A nanobody against a peptidylprolyl isomerase

The target is a peptidylprolyl isomerase from Opisthokonta, an enzyme that interconverts cis and trans peptide bonds preceding proline. Its site is an aromatic pocket bordered by charged residues and loops.

Target sequence: MRFFTLFSVALTSLLSTSALAAEEVKPNGLKIEVTHEVKCNRPTKNGDNIEMHYSGYLLDGTKFDASYDRGSPLTFKLGTGRVIKGWDQGLQDMCIGEKRKLTIPPSLAYGQRAVGPIPAGSTLVFDTELVAISGVPKEDL

Starting nanobody sequence: QVQLQESGGGLVQAGGSLRLSCAASGNPSAGDAAGWYRQAPGKEREFVAAIFSLDRTSYADSVKGRFTISRDNAKNTVYLQMNSLKPEDTAVYYCASIMLNYWGQGTQVTVSS

Modelled complex:
Amino acid sequence: MRFFTLFSVALTSLLSTSALAAEEVKPNGLKIEVTHEVKCNRPTKNGDNIEMHYSGYLLDGTKFDASYDRGSPLTFKLGTGRVIKGWDQGLQDMCIGEKRKLTIPPSLAYGQRAVGPIPAGSTLVFDTELVAISGVPKEDL
Amino acid sequence: QVQLQESGGGLVQAGGSLRLSCAASGNPSAGDAAGWYRQAPGKEREFVAAIFSLDRTSYADSVKGRFTISRDNAKNTVYLQMNSLKPEDTAVYYCASIMLNYWGQGTQVTVSS
């Protein structure tokens, strides 16, 4: 009868940690869903020059753009306002080869400004894939 | 660091035509989604035309059938052919990257009656 209480506490702690890994909704409304997990020693951080594949959609599923259709990823410096705020926030701490689905409210996208087929006040959905971080070797794990 | 430079603006009579050019340097943003915007004095900047992957295009209703966006990827250049110009088309025209926060300095288009 002395073995049951210590084992239960340790198992509960491990399960709680695992339950938080797949999806995050930030207080500002940014939703981040890891759709293909990759473990790495050197994830993205502010100031990195990164190469990102993406497909961009309206909430109704209309695709407005995709880097895959051009055959080359988008290259930019992360965390510096080169892209919409939802990307600068949602692509942090990301491993090469990882995929994320970002659901981005208008305040973190284009706001009340219409942009081509993107109406004013649009929530946007992006499927993203981290292709490379400049100066960071691809990990073979 | 992408740099966008517009050219081809000027003074033209109503019913006339102009072709604007937007040359991109630095990152290859000319292959990325690009667009034209315009701002008349005292008005907000408004969307004119955009070109996306697979050369899909989108136009503001006020310019459909008169303006044509195109690009030459070999030259990293996006074009706006403006036909049947009207005095209400008078504005500063800006080239921009849709996905990256890069803007040109603008080129003045003035359409006289």
């Amino acid at each position: 009868m002395r073995f049951f209480t210590l084992f239960s506490v340790a198992l509960t702690s491990l399960l709680s940690t695992s339950a938080l890994a797949a999806e995050e909704v930030k207080p500002n409304g940014l939703k981040i869903e890891v759709t293909h997990e990759v473990k790495c020693n050197r994830p993205t951080k502010n100031g990195d020059n990164i190469e990102m594949h993406y497909s961009g959609y309206l909430l109704d599923g209309t695709k407005f753009d995709a880097s895959y259709d051009r055959g080359s990823p988008l290259t930019f410096k992360l965390g510096t306002g080169r892209v919409i705020k939802g990307w600068d926030q949602g692509l942090q701490d990301m491993c090469i080869g990882e995929k994320r689905k970002l659901t981005i409210p208008p305040s973190l996208a284009y706001g009340q400004r219409a942009v081509g087929p993107i109406p004013a006040g649009s929530t946007l959905v992006f499927d993203t894939e981290l292709v490379a971080i400049s100066g960071v070797p691809k990990e073979d794990l | 660091q992408v740099q966008l430079q517009e050219s081809g603006g000027g003074l033209v009579q109503a019913g006339g035509s102009l072709r604007l050019s937007c040359a991109a340097s630095g990152n290859p943003s000319a292959g990325d989604a690009a667009g034209w915007y315009r701002q008349a004095p005292g008005k907000e900047r408004e969307f004119v035309a955009a070109i996306f992957s697979l050369d899909r295009t989108s136009y503001a209703d006020s310019v459909k059938g008169r303006f044509t966006i195109s690009r030459d990827n070999a030259k990293n250049t996006v074009y706006l052919q403006m036909n049947s110009l009207k005095p209400e088309d008078t504005a500063v025209y800006y080239c921009a990257s849709i996905m990256l926060n890069y803007w040109g300095q603008g080129t003045q288009v003035t359409v006289s009656s």

Numbering is sequential along each chain and follows no antibody scheme. Every structure and binding effect described here is computed, not measured. Each trial alters the template, the best design so far.

Trial 1. Binder phenylalanine 52, which rests against target Asp65 and Pro117 from CDR2, changes to methionine. The predicted verdict is an improved binder, which becomes the template. Met52 keeps both contacts and adds target Phe64, perhaps because a flexible chain fits better than a rigid ring.

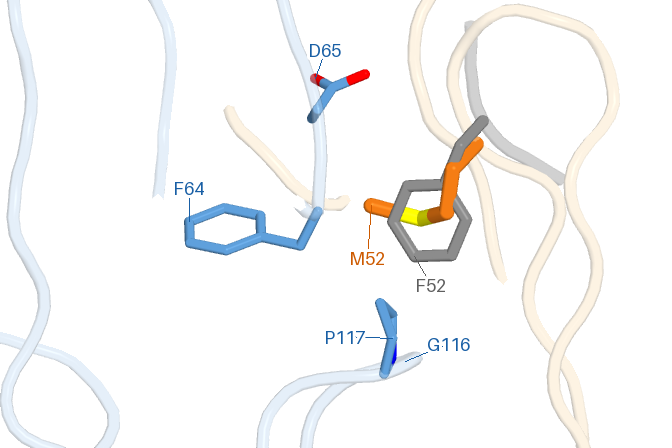
Phenylalanine 52 (gray) to methionine (orange), with target Phe64, Asp65 and Pro117 (blue). Here and below, any dashes link polar atoms that lie close in one sampled model; the text follows the consensus of the predictions, so the two can differ.

Trial 2. Binder leucine 54, lying against target Asp69 in CDR2, changes to glycine. According to the model, binding increases, and the replacement is kept. Gly54 only grazes Asp69, while binder Ser53 shifts a hydrogen bond from Asp69 to target Arg70. Removing a hydrophobic group from beside a carboxylate plausibly helps.

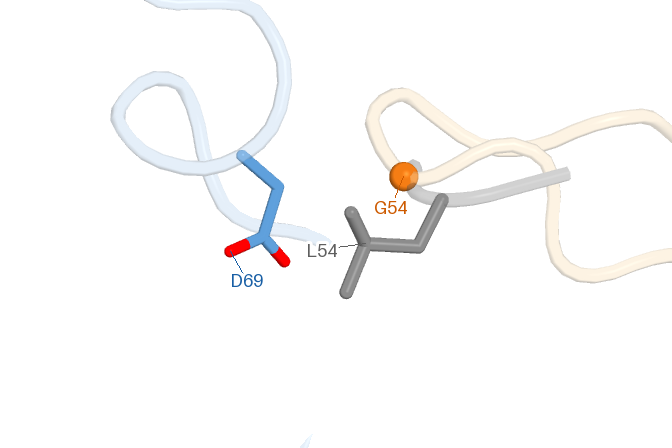
Leucine 54 to glycine, with target Asp69.

Trial 3. In CDR3, binder methionine 99, seated among target Tyr54, Leu74, Trp87 and Phe126, changes to isoleucine. The computed outcome is a decline, so the template stands. Ile99 loses Phe126, suggesting that the shorter, branched chain cannot reach as deep.

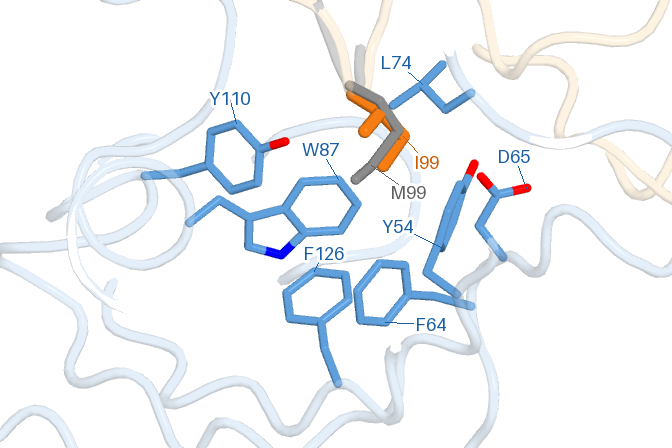
Methionine 99 to isoleucine, with target Tyr54, Leu74, Trp87 and Phe126.

Trial 4. The binder takes three replacements: serine 53 to tyrosine, serine 58 to histidine and tyrosine 102 to histidine. Ser53 hydrogen-bonds to target Asp65 and Arg70, Ser58 grazes target Gly116 and Pro117, and Tyr102 leans on target Arg82. Severe predicted impairment follows, and the set is dropped. No reliable bound arrangement emerges, so the cause is uncertain.

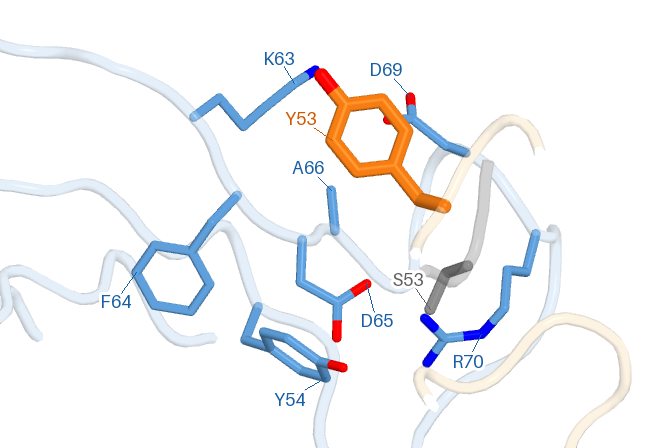
Serine 53 to tyrosine, with target Asp65, Asp69 and Arg70.

Trial 5. Binder alanine 50, in CDR2 and just touching target Gly116, changes to methionine. Predicted affinity falls sharply, and alanine stays. Met50 presses on target Gly116 and Pro117, but binder Met52 loses its contact with target Asp65, and binder Ser53 loses hydrogen bonds. The added bulk probably displaces the loop.

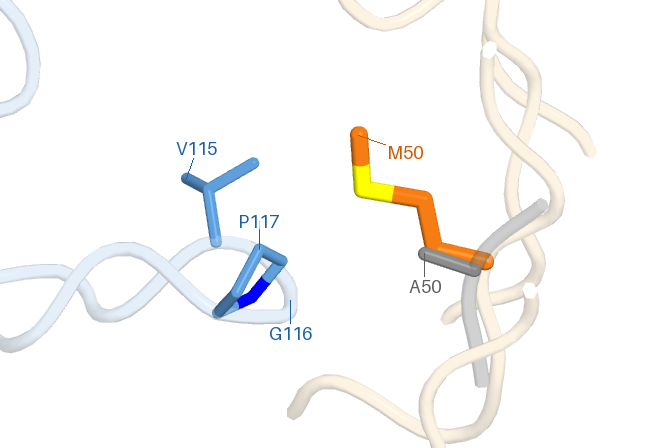
Alanine 50 to methionine, with target Gly116 and Pro117.

Trial 6. In CDR1, binder proline 28 changes to threonine, serine 29 to glutamine and glycine 31 to leucine. Pro28 has no steady partner, while Ser29 and Gly31 brush target Pro73 and Arg70, respectively. Improvement is predicted, and all three enter the template. Gln29 hydrogen-bonds to the backbone of target Pro73 and Thr75 and contacts Leu74 between them, whereas Thr28 and Leu31 make no lasting contact. Binder Asn73 now bonds to target Arg70, which also lies near the like-charged binder Arg71. Gln29 may contribute, but it is not tested alone here.

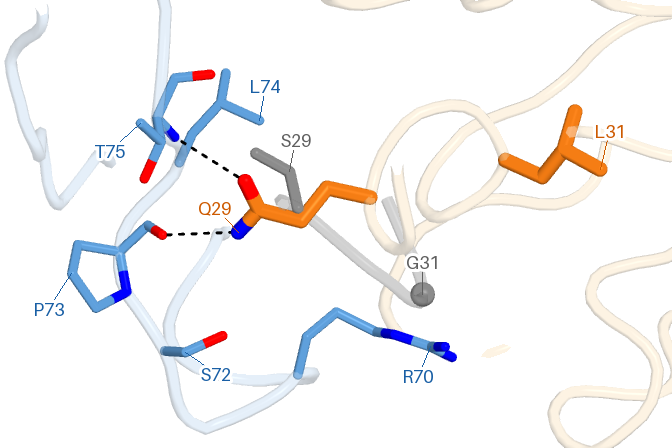
Serine 29 to glutamine and glycine 31 to leucine, with target Arg70, Pro73, Leu74 and Thr75.

Trial 7. Binder serine 53, bonded to target Asp65 through both backbone and hydroxyl, changes to aspartate. The modelled verdict is a greatly impaired binder, and serine stays. Both bonds vanish, and the new carboxylate sits near target Asp65 and Asp69, which probably repel it.

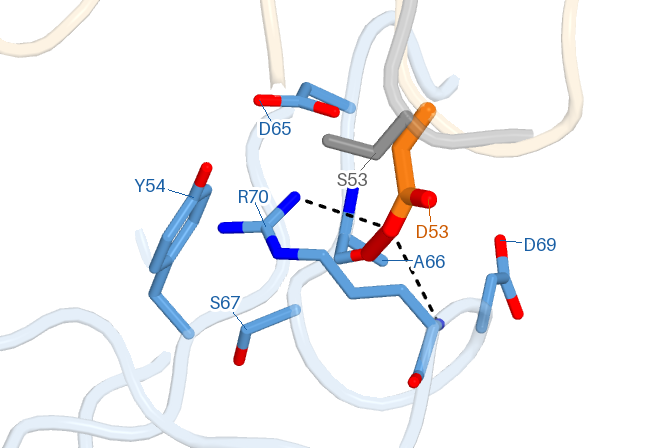
Serine 53 to aspartate, with target Asp65 and Asp69.

Trial 8. Binder methionine 99 changes to phenylalanine, leucine 100 to isoleucine and tyrosine 102 to glutamate. Met99 occupies the aromatic pocket, Leu100 touches target Leu74 and Arg82, and Tyr102 bonds to that arginine. In the model, binding decreases greatly, and none is kept. Phe99 trades target Trp87 and Phe126 for Phe64 and Asp65, Ile100 loses Arg82, and Glu102 forms a salt bridge with it. Poorer packing may outweigh the new ion pair, though the effects cannot be separated.

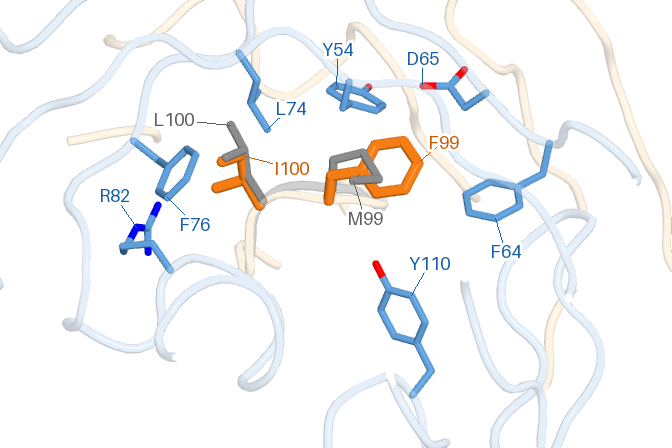
Methionine 99 to phenylalanine and leucine 100 to isoleucine, with target Tyr54, Phe64, Leu74 and Arg82.

Trial 9. Binder serine 53, bonded to target Asp65 and touching Arg70, changes to asparagine. The expected outcome is weaker binding, so the template stands. Asn53 retains these contacts and adds target Tyr54 and Ala66, while binder Arg56 pairs with target Asp69 but nears the like-charged Lys63. The contacts do not clearly explain the loss.

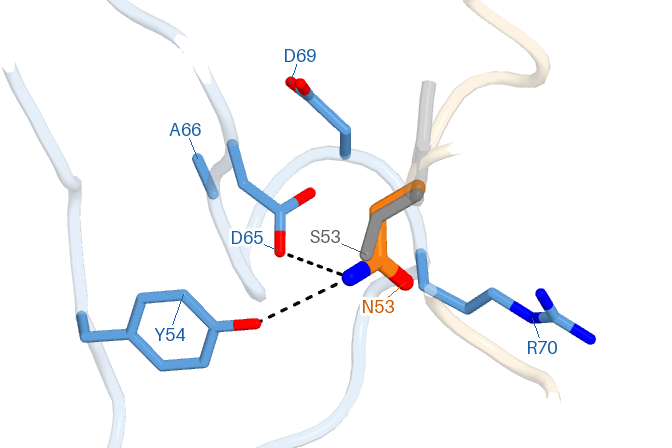
Serine 53 to asparagine, with target Tyr54, Asp65, Ala66 and Arg70.

Trial 10. Binder leucine 100, resting on target Leu74 and Arg82, changes to phenylalanine. A large computed impairment follows, and leucine stays. The ring adds target Val83, but binder Asn101 and Tyr102 each lose a hydrogen bond to Arg82, suggesting that its bulk disturbs their fit.

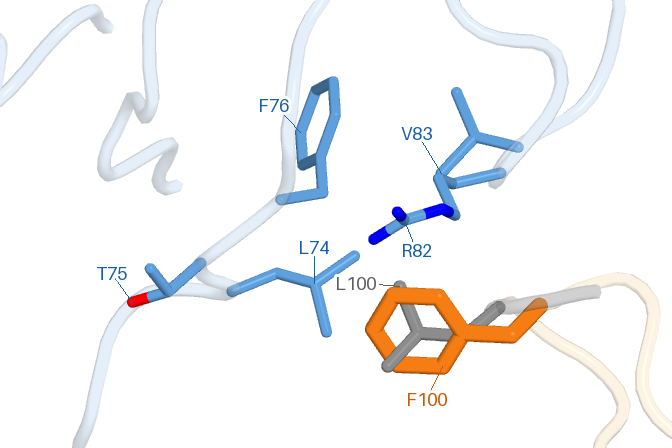
Leucine 100 to phenylalanine, with target Leu74, Arg82 and Val83.

Trial 11. Binder aspartate 32, in CDR1 and salt-bridged to target Arg70, changes to glutamine. Predicted affinity goes down, and aspartate is retained. Gln32 still hydrogen-bonds to Arg70, though binder Asn73 no longer does. A neutral amide probably holds the arginine less well than a carboxylate.

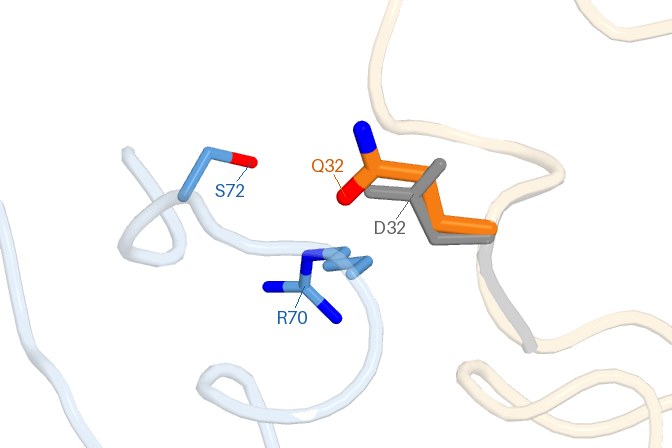
Aspartate 32 to glutamine, with target Arg70 and Ser72.

Trial 12. Binder serine 58, lightly touching target Gly116 and Pro117, changes to aspartate. The prediction is a near tie, leaving the template unchanged. Asp58 sits more closely against both residues, but neither offers a charged partner, which may be why little is gained.

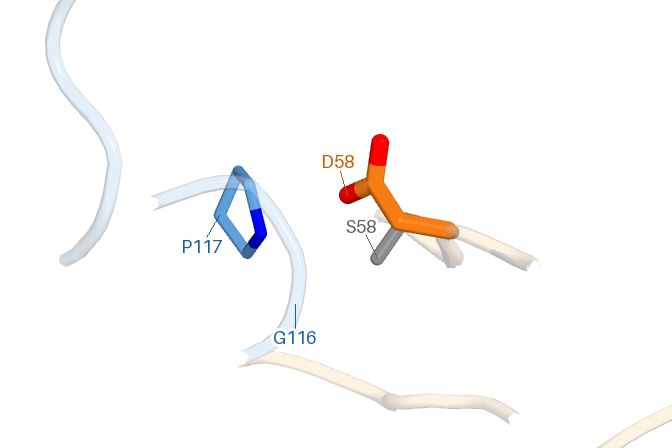
Serine 58 to aspartate, with target Gly116 and Pro117.

Trial 13. Binder leucine 100, in contact with target Leu74 and Arg82, changes to alanine. The predicted verdict is a much poorer binder, which is set aside. Ala100 loses Leu74 and scarcely reaches Arg82. Taken with the phenylalanine result, this suggests a space suited to leucine's size.

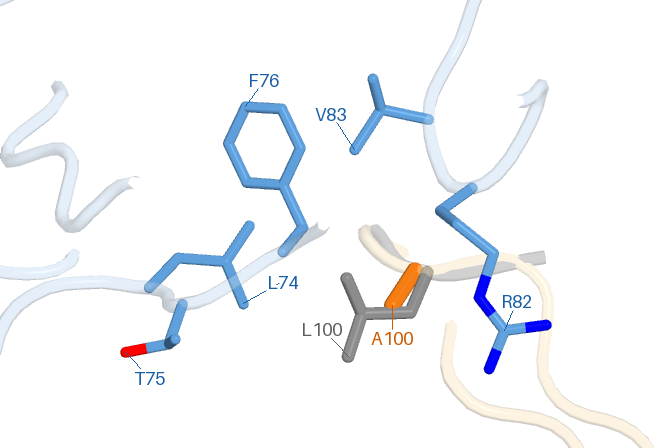
Leucine 100 to alanine, with target Leu74 and Arg82.

Trial 14. Binder glycine 54, grazing target Asp65 and Asp69, changes to asparagine. According to the model, binding is essentially unaffected, and glycine stays. Asn54 lies against Asp69 as leucine did, so leucine's drawback may be its hydrophobicity more than its size.

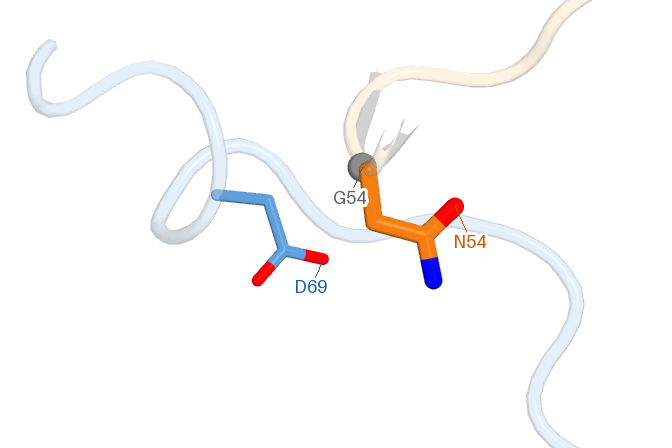
Glycine 54 to asparagine, with target Asp69.

Trial 15. Binder glutamine 29 changes to asparagine, serine 53 to proline and leucine 100 to phenylalanine. On the target, Gln29 bonds to Pro73 and Thr75, Ser53 bonds to Asp65, and Leu100 touches Leu74 and Arg82. The computed outcome is a steep decline, and the template stands. The binder cannot be placed with confidence, so new contacts are unknown. Phe100 is already unfavorable alone, and proline's lack of hydrogen-bond donors may add to the cost.

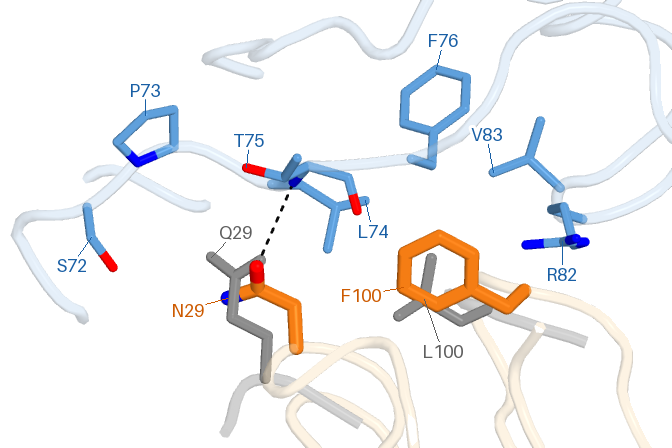
Leucine 100 to phenylalanine and glutamine 29 to asparagine, with target Pro73, Leu74, Thr75 and Arg82.

Trial 16. Binder glycine 54, at the edge of target Asp65 and Asp69, changes to aspartate. No net effect is predicted, and glycine remains. Asp54 contacts Asp69 despite their like charges, so added packing may offset the repulsion.

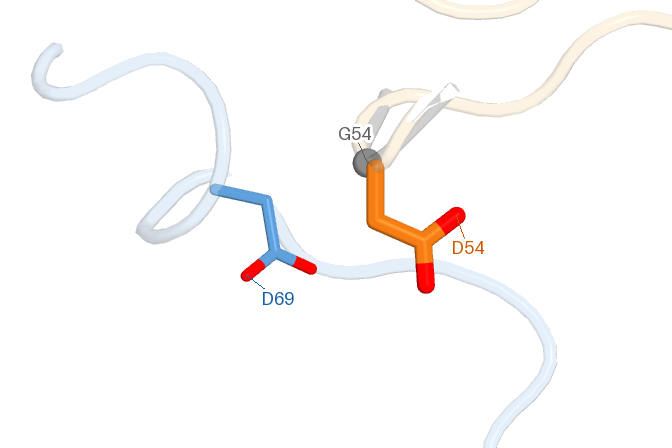
Glycine 54 to aspartate, with target Asp69.

Trial 17. Binder glutamine 29, bonded to the backbone of target Pro73 and Thr75, changes to leucine. Modelled affinity drops, and glutamine is kept. Leu29 merely skims target Ser72, Pro73 and Thr75, which suggests that the amide's hydrogen bonds matter.

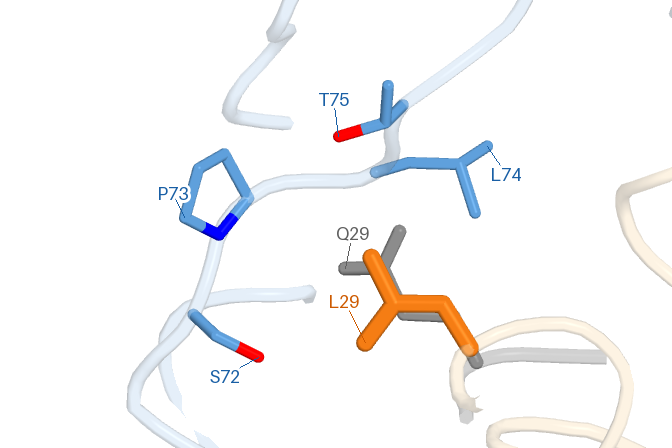
Glutamine 29 to leucine, with target Ser72, Pro73 and Thr75.

Trial 18. Binder tyrosine 102, which both leans on and hydrogen-bonds to target Arg82, changes to phenylalanine. The prediction is about even, so the template stands. Phe102 keeps the packing without the bond, implying that the hydroxyl adds little.

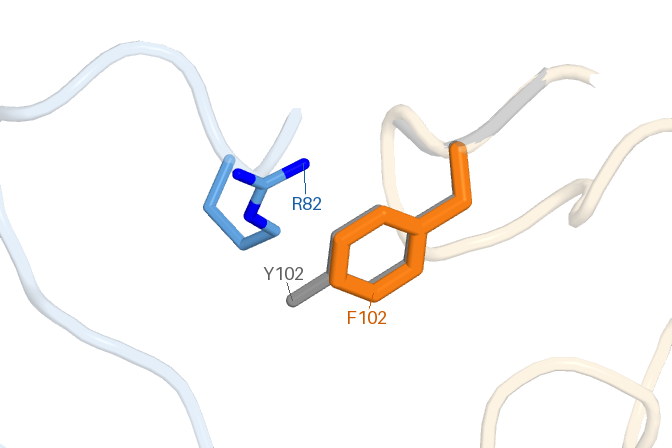
Tyrosine 102 to phenylalanine, with target Arg82.

The best design is the template from trial 6, predicted to bind far better than the start. Its new residues are Thr28, Gln29, Leu31, Met52 and Gly54.

Final sequence: QVQLQESGGGLVQAGGSLRLSCAASGNTQALDAAGWYRQAPGKEREFVAAIMSGDRTSYADSVKGRFTISRDNAKNTVYLQMNSLKPEDTAVYYCASIMLNYWGQGTQVTVSS

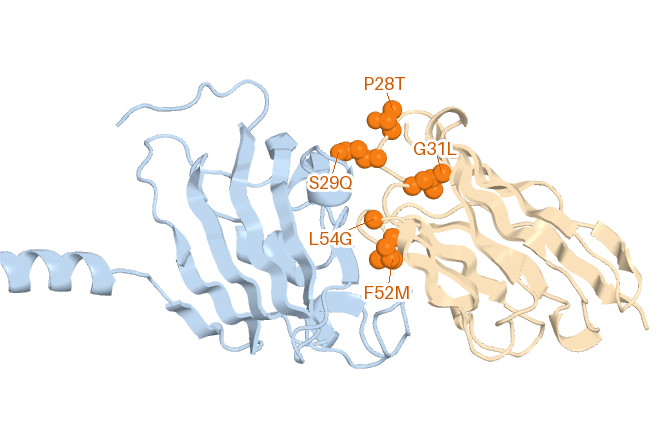
The final complex, with the target pale blue, the binder pale orange and the side chains that differ from the start as orange spheres.

In the binder's CDR3, the predictions favor a long, unbranched methionine at 99, reaching target Tyr54, Trp87 and Phe126, and a leucine at 100 against target Leu74 and Arg82. Binder Ile98 and Asn101, never varied, supply backbone hydrogen bonds to target Tyr110 and Arg82, and either tyrosine or phenylalanine serves at 102.

Around the pocket, they favor a binder glutamine at 29 to bond with the target backbone, an aspartate at 32 for target Arg70, a flexible methionine at 52, and a small, neutral serine at 53 for target Asp65. Binder position 54 accepts glycine, asparagine or aspartate, and 58 accepts serine or aspartate. The predictions count against leucine at 29 or 54, loss of charge at 32, bulk at 50, a larger or acidic residue at 53, isoleucine at 99, and a much larger or smaller side chain at 100.